Researcher: The target is a DNA-directed RNA polymerase subunit from lamiid plants. Its site is mostly strands, flanked by loops and a little helix, and the design is a 91-residue minibinder.

Target sequence: MFCLSEIEHTLRLPPHLLNLPLAEAIKGELEGLFLDKVIAKLGLCISVYDIRSIDGGFIFPGDGASTYTVRFRLLMFRPFLGEVISARLKESSSTGLRLSLGFFDDIYIPRALLPSPSHDEPDPEDKNQVRWIWEFNEQNYPIDGMDEIRFRVHSIQYPSLPLEQDDGSKPFAPMLITGSLDADGLGPIAWWV

Starting binder: MRRSRRERRRRLRRRRLKEFRKKLLELIKENVGLEDEVIKYKSKGGDFTIISVTEIGDPSIRDKFEEVVKEFQEMVAKDEKELKKEEEEEQ

Predicted starting complex, target first:
Amino acid sequence: MFCLSEIEHTLRLPPHLLNLPLAEAIKGELEGLFLDKVIAKLGLCISVYDIRSIDGGFIFPGDGASTYTVRFRLLMFRPFLGEVISARLKESSSTGLRLSLGFFDDIYIPRALLPSPSHDEPDPEDKNQVRWIWEFNEQNYPIDGMDEIRFRVHSIQYPSLPLEQDDGSKPFAPMLITGSLDADGLGPIAWWV
Amino acid sequence: MRRSRRERRRRLRRRRLKEFRKKLLELIKENVGLEDEVIKYKSKGGDFTIISVTEIGDPSIRDKFEEVVKEFQEMVAKDEKELKKEEEEEQ
């Protein structure tokens, strides 16, 4: 679910931040750059874990800003394939479900990965959404509301990663997790009590 | 002065994220024996270089991560339910 990424980056500190202890100023700049950003293939940055080194202090004439080369580690959210994770329903449509972890919302369960047999029906509370129903032992088990939903990570994609065109400079990209409910023990936890 | 509902939602979100980050960082610092799987990766022509990725492989810390994530999700759900209730009472 989580990993640490060690990164080296060169950054400028504007003059007004030089009143702070250097490590605090640099941490603030790193948080501004990376918190809640997805780095392609590395995942979503949750936090700055630590700063390993700070080198430099070069000042441009007339600018007053100083330049540092910093090595640091980021705490990343990047699950592995096949990992079972609990999330909550965010959206439900005829094409499938969208789930949320609270800190990450691009988790999709396509209709083909819902338990079979299943069907959707119009949601009586929201005409723009549907309600999915799993048909099991002549019973109907709905996926509705705020219940905890267990899903298995099927794939992780970073669409619009044109940086494979050898650009490589800032590989920020969206992250899309495709999940499955199509196995015993997956879906709303209320199904398995 | 009264604050807008939008600003209250932002403040709740910032508070939850701060506590979530704190709990995750404490878990990692308390758990010695992180497995190093070094995947050296170097981006061309960028402003930053990815040096390594370390997966956190200890099974006991994985269970604790799930607990912290679940607690965070419960806080999000509780806060959203409370905000919805206030919105309905104002109509």
């Amino acid at each position: 679910m989580f990993c640490l990424s060690e990164i080296e980056h060169t950054l400028r500190l504007p003059p007004h931040l030089l009143n702070l202890p250097l490590a605090e100023a640099i941490k603030g700049e790193l948080e501004g750059l990376f918190l809640d950003k997805v780095i392609a293939k590395l995942g979503l940055c949750i936090s700055v874990y630590d700063i390993r080194s700070i080198d430099g202090g070069f000042i441009f004439p007339g600018d007053g800003a100083s330049t540092y080369t910093v090595r640091f580690r980021l705490l990343m959210f990047r699950p592995f394939l096949g990992e079972v994770i609990s999330a909550r329903l965010k959206e439900s449509s005829s094409t499938g479900l969208r789930l949320s972890l609270g800190f990450f919302d691009d988790i999709y369960i396509p209709r083909a990965l819902l338990p079979s047999p299943s069907h959707d029906e119009p949601d009586p509370e929201d005409k723009n959404q549907v309600r999915w129903i799993w048909e099991f032992n002549e019973q109907n088990y709905p996926i509705d509301g705020m219940d905890e939903i267990r899903f298995r990570v099927h794939s992780i994609q970073y669409p619009s990663l044109p940086l494979e065109q050898d650009d490589g400079s800032k590989p920020f990209a969206p992250m899309l997790i495709t999940g499955s409910l199509d196995a015993d023990g997956l879906g709303p936890i209320a199904w398995w009590v | 002065m009264r604050r807008s509902r939008r600003e209250r939602r932002r403040r709740l979100r910032r508070r939850r994220l701060k506590e979530f980050r704190k709990k995750l960082l404490e878990l990692i610092k308390e758990n010695v024996g992180l497995e190093d799987e070094v995947i050296k990766y170097k981006s061309k022509g960028g402003d930053f270089t990815i040096i390594s990725v370390t997966e956190i492989g200890d099974p006991s810390i994985r269970d604790k991560f799930e607990e912290v994530v679940k607690e965070f999700q419960e806080m999000v759900a509780k806060d959203e339910k409370e905000l919805k209730k206030e919105e309905e009472e104002e109509q």

Modeller: The binder's third strand pairs with target residues Leu4 to Glu8, while its two helices lie against target Phe2, Tyr49, Leu75 and Phe103. None of these binders has been made or assayed, so structures and outcomes alike are predictions.

Researcher: Say we engineer p.Glu74Ser and p.Ala77Val into the binder. Gain, loss, or no real change in binding?

Modeller: No real change is predicted. Both lie in the second helix. Position 74 only grazes target Arg88 with either side chain, and Val77 merely brushes it where alanine has no stable contact. The starting binder remains the template, our best design so far.

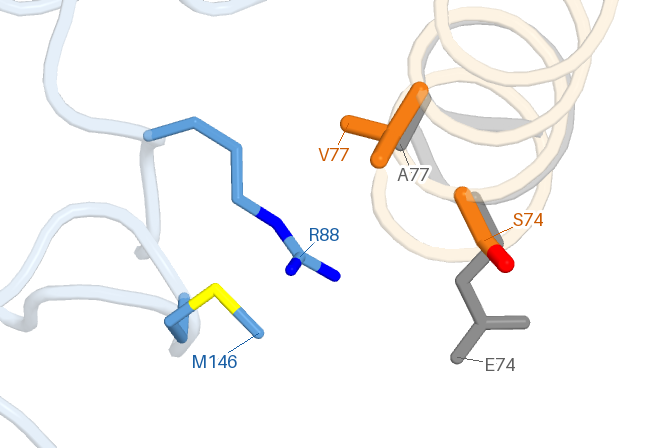
Mutations p.Glu74Ser and p.Ala77Val, with old side chains gray, new ones orange, and target Arg88 and Met146 blue. Here and below, any dashes link polar atoms that lie close in one sampled model; the text counts only contacts that most of the models share.

Researcher: Does p.Glu55Asp make it a weaker binder?

Modeller: No, predicted binding is about the same. The shorter acid on the third strand keeps the salt bridge to target Arg78. Binder Ile56 adds a backbone hydrogen bond to target Phe2, without evident benefit.

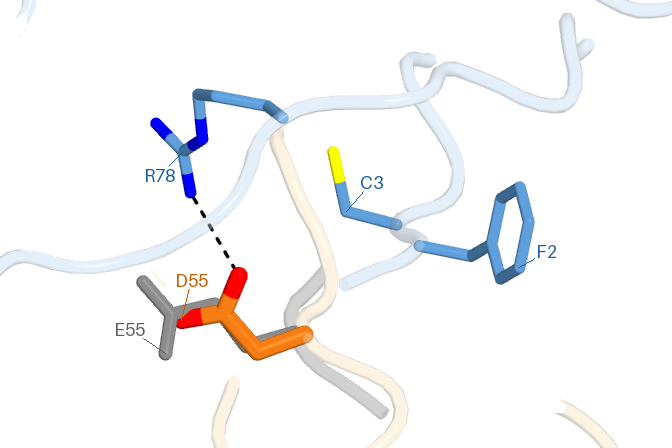
Mutation p.Glu55Asp with target Phe2, Cys3 and Arg78.

Researcher: How does p.Phe48Trp affect the favourability of binding?

Modeller: It is essentially unaffected in the model. On the third strand, tryptophan covers much the same surface as phenylalanine, including target Ile7, His9, Phe34 and Pro171, so the larger ring seems to add little.

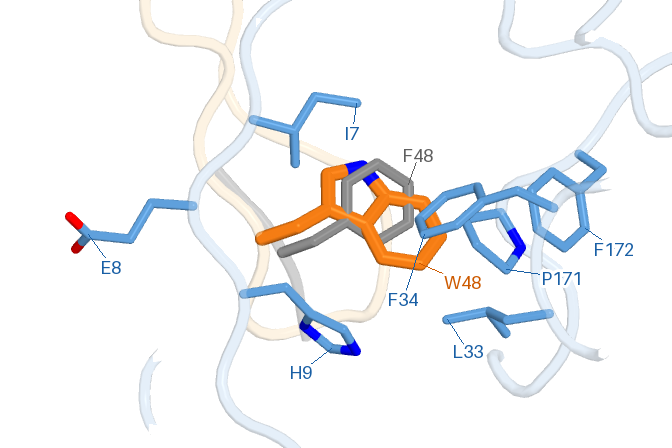
Mutation p.Phe48Trp with target Ile7, His9, Phe34 and Pro171.

Researcher: Tell me whether the variant with p.Arg62Ala and p.Glu74Pro gains or loses affinity.

Modeller: It loses predicted affinity and is dropped. In the second helix, Ala62 gives up arginine's contact with target Phe80, while Pro74 settles against target Arg88. Despite new polar contacts elsewhere, binder Lys29 also leaves target Tyr49. Lost packing or proline's strain on a helix could be responsible.

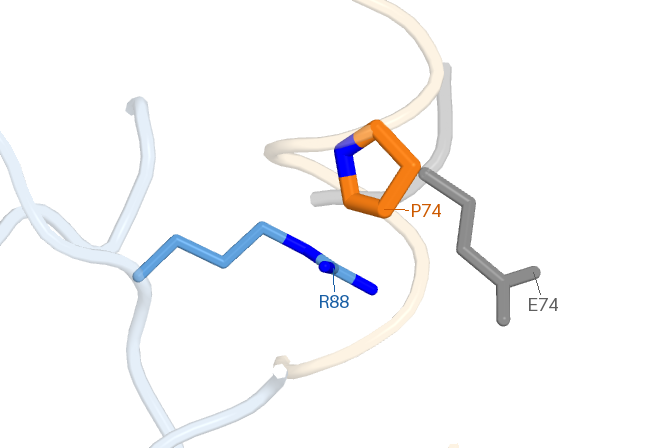
Mutation p.Glu74Pro with target Arg88.

Researcher: Say what p.Thr49Ile does to the interaction.

Modeller: Nothing notable; the modelled interaction holds. This strand position bonds to target Glu8 backbone to backbone, which either residue can do.

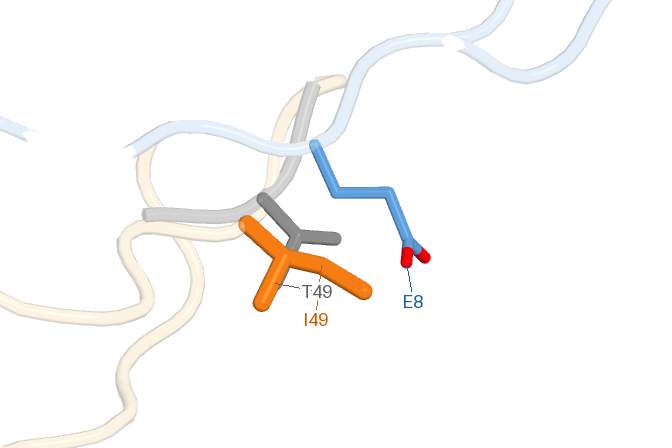
Mutation p.Thr49Ile with target Glu8.

Researcher: Is binding lower or higher after p.Phe48His?

Modeller: Neither; it is predicted to be essentially the same. Histidine retains only target His9 from phenylalanine's broad patch, and binder Arg13 gains a hydrogen bond to the backbone of target Gly102. Taken with tryptophan, this suggests that extensive packing at position 48 is dispensable.

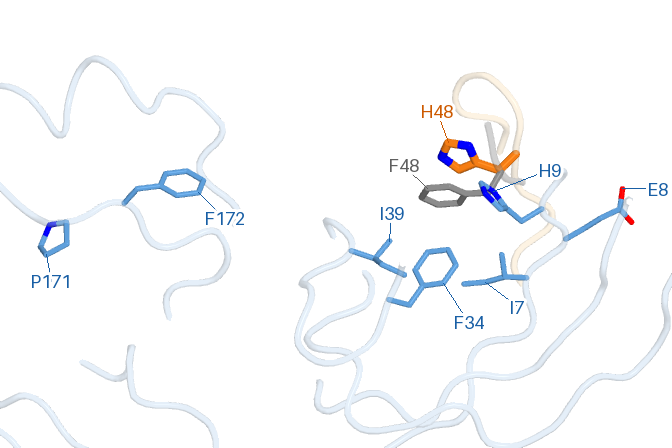
Mutation p.Phe48His with target Ile7, His9, Phe34 and Pro171.

Researcher: Suppose we introduce p.Arg16Gln and p.Ser52Lys. Gain, loss, or no real change?

Modeller: No real change in computed binding. Position 16, in the first helix, makes no lasting contact either way, and Lys52 keeps serine's backbone pairing with target Glu6. The template is still the starting binder.

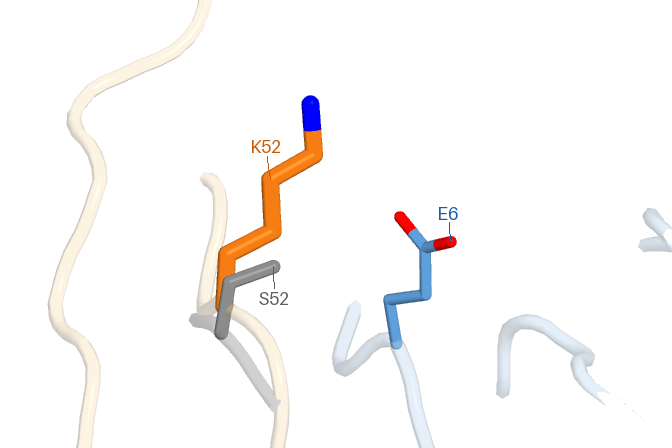
Mutation p.Ser52Lys with target Glu6.

Researcher: Does p.Ile28Phe weaken binding?

Modeller: No, it is predicted to strengthen it, and this variant becomes the template. From the first helix, isoleucine touches target Tyr49 and Leu75. Phenylalanine keeps both and reaches target Phe2, Cys3 and Leu4, probably filling a hydrophobic hollow more completely. Elsewhere, binder Glu35 gains a salt bridge to target Arg73, while binder Glu55 loses its bridge to target Arg78.

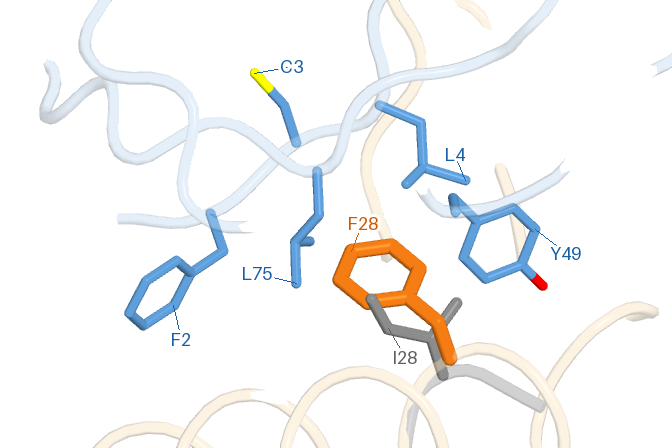
Mutation p.Ile28Phe with target Phe2, Cys3, Leu4, Tyr49 and Leu75.

Researcher: How is the favourability of binding affected by p.Gly45Lys with p.Asp47Leu?

Modeller: It is computed to stay level, so neither is kept. Lys45, in the second strand, loses glycine's faint touch on target Pro171. In the following loop, Leu47 rests on target His9 instead of Gly168, preserving the backbone hydrogen bond to His9.

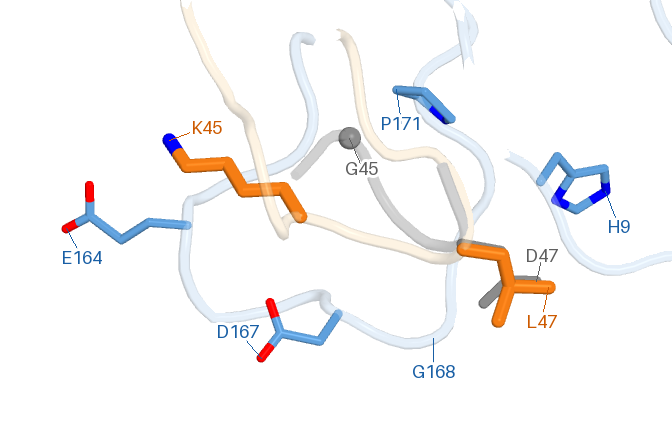
Mutations p.Gly45Lys and p.Asp47Leu with target His9, Gly168 and Pro171.

Researcher: Does the p.Lys29Trp variant gain or lose affinity?

Modeller: Neither; expected affinity is about unchanged. Both side chains lean on target Tyr49 from the first helix, and the indole finds no further partner. Lysine stays.

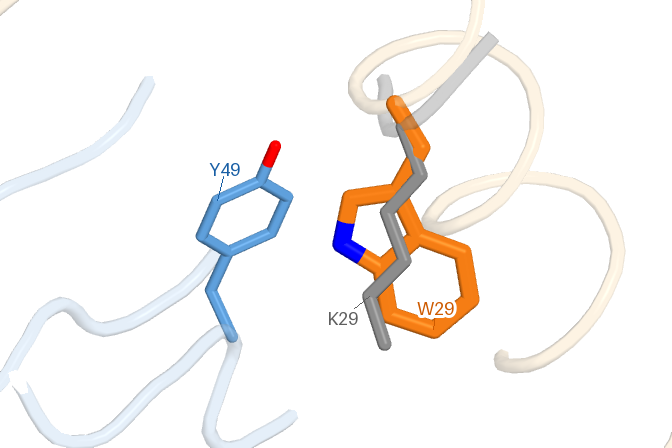
Mutation p.Lys29Trp with target Tyr49.

Researcher: What do p.Leu24Ile and p.Ser52Ala do to the interaction?

Modeller: They loosen it in the prediction and are discarded. Ile24 still meets target Phe2 and Leu75, and Ala52 still pairs with target Glu6, so their own contacts don't explain it. Binder Arg21 and Leu25 both lose target Ser47, hinting at a shifted first helix, but neither mutation can be singled out.

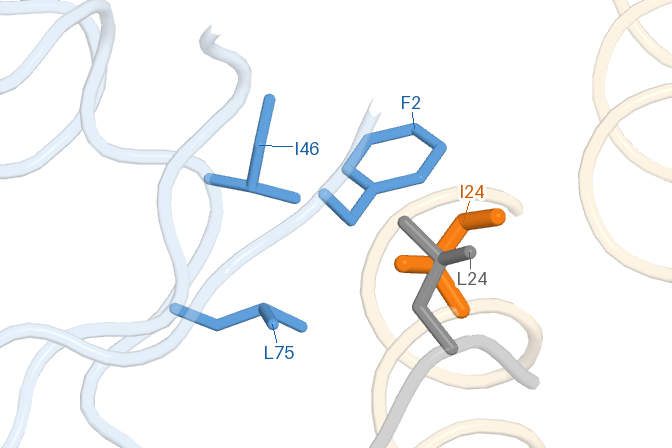
Mutation p.Leu24Ile with target Phe2, Ile46 and Leu75.

Researcher: Is binding lower or higher after p.Arg21Lys and p.Val69Tyr?

Modeller: Far lower, by prediction, so the template stands. In the first helix, Lys21 keeps the salt bridge to target Asp36 but loses arginine's hydrogen bond to the target Ile46 backbone and its packing against target Leu35 and Ser47.

In the second helix, Tyr69 leaves target Phe2 and takes up target Leu101 and the Ser86 backbone, both of which binder Gln73 loses. The missing guanidinium group, crowding by tyrosine, or both may be the cause.

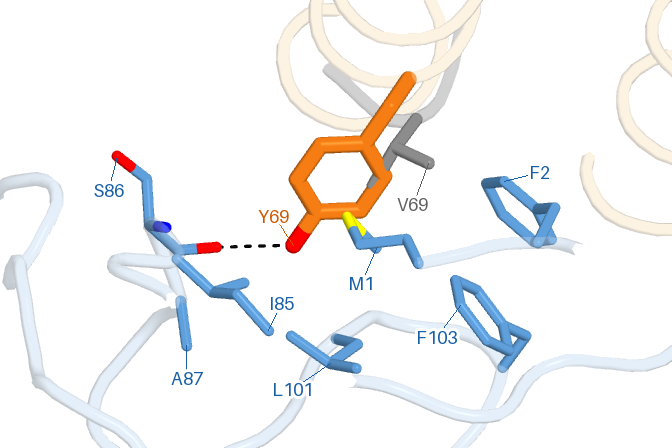
Mutation p.Val69Tyr with target Met1, Phe2, Ser86, Leu101 and Phe103.

Researcher: Say we engineer in p.Leu25Ile and p.Ser52Lys. Gain, loss, or no real change?

Modeller: A predicted gain, making this the template. Ile25, in the first helix, keeps target Tyr49 and releases Ser47. Lys52 adds packing against target Glu6 to its backbone bond, plausibly helped by their opposite charges. Binder Lys29 also gains a backbone hydrogen bond to target Tyr49, and binder Val53 reaches target Ser5. Lys52 brings no gain alongside Gln16 on the earlier template, but no variant isolates either mutation, so credit goes to the pair.

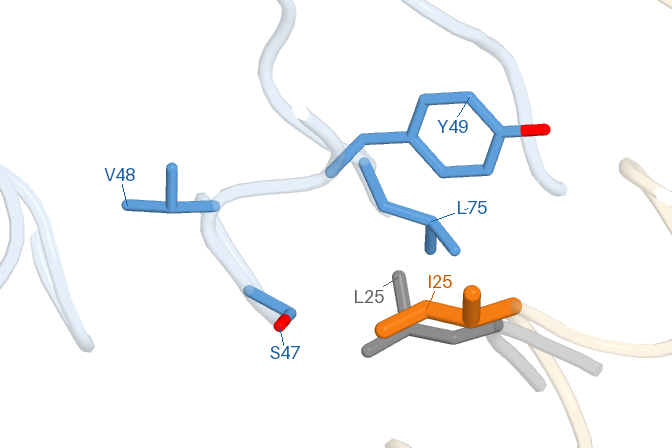
Mutation p.Leu25Ile with target Ser47, Val48, Tyr49 and Leu75.

Researcher: Do p.Thr54Ile and p.Val76Leu make it a weaker binder?

Modeller: Yes, weaker as modelled, and neither is carried forward. Ile54 keeps the strand's backbone bond to target Leu4, and Leu76 reaches target Gly102 from the second helix, where valine has no regular partner. New polar contacts appear, but binder Phe20 loses target Ile46 and binder Val53 loses target Ser5. These mixed changes offer no clear explanation.

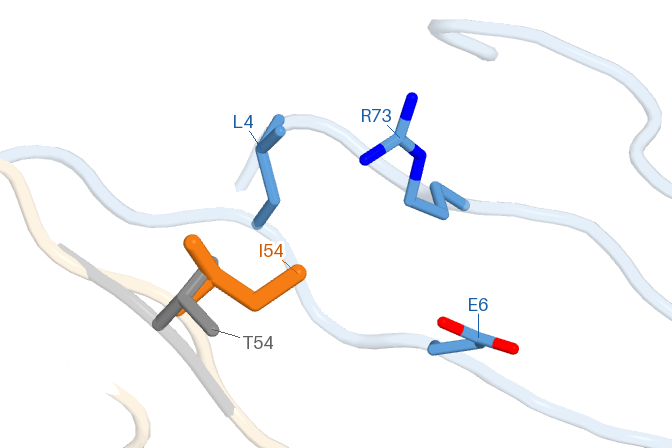
Mutation p.Thr54Ile with target Leu4, Glu6 and Arg73.

Researcher: How do p.Phe28Ile and p.Phe65Gln affect the favourability of binding?

Modeller: It goes down sharply in the prediction. Ile28 gives up target Phe2, Cys3 and Leu4, undoing the earlier helpful mutation. Gln65, in the second helix, still touches target Phe2, but with a polar amide in place of an aromatic ring. Both plausibly erode the hydrophobic cluster there, in unknown shares.

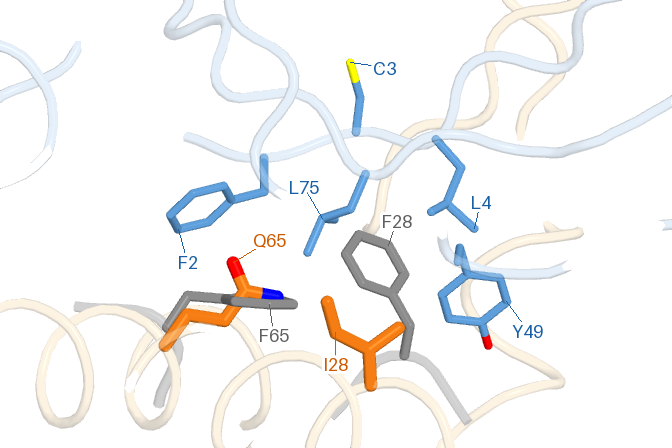
Mutations p.Phe28Ile and p.Phe65Gln with target Phe2, Cys3, Leu4, Tyr49 and Leu75.

Researcher: Which design comes out best overall?

Modeller: The template carrying p.Leu25Ile, p.Ile28Phe and p.Ser52Lys. It is predicted to bind better than the start, with a confidently modelled interface.

Final binder: MRRSRRERRRRLRRRRLKEFRKKLIELFKENVGLEDEVIKYKSKGGDFTIIKVTEIGDPSIRDKFEEVVKEFQEMVAKDEKELKKEEEEEQ

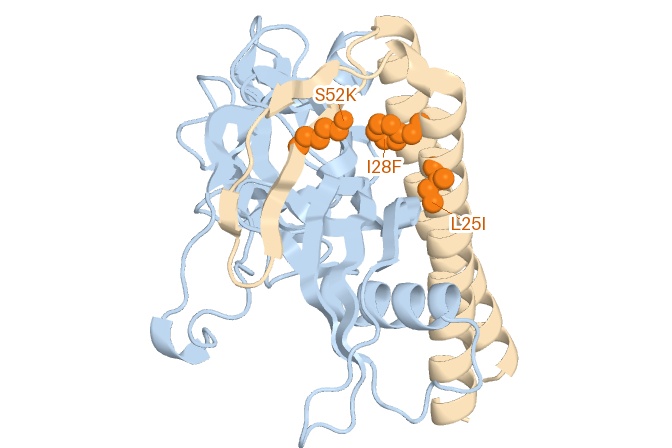
The final complex, with the target pale blue, the binder pale orange, and the side chains changed from the start as orange spheres.

Researcher: What does this target want from a binder?

Modeller: The predictions favour hydrophobic packing around target Phe2, Tyr49 and Leu75. Binder Phe28 has the clearest support, with Phe20, Leu24, Phe65 and Val69 completing the cluster. They also favour Ile25 together with Lys52, and retaining Arg21, which engages both target Asp36 and nearby backbone.

The binder's third strand pairs through its backbone and tolerates isoleucine at 49, aspartate at 55, and tryptophan or histidine at 48.

The combinations to avoid are Lys21 with Tyr69 and Ile28 with Gln65 above all, then Ala62 with Pro74, Ile24 with Ala52, and Ile54 with Leu76. Each warning applies to the pair, and even conservative-looking swaps can cost predicted affinity.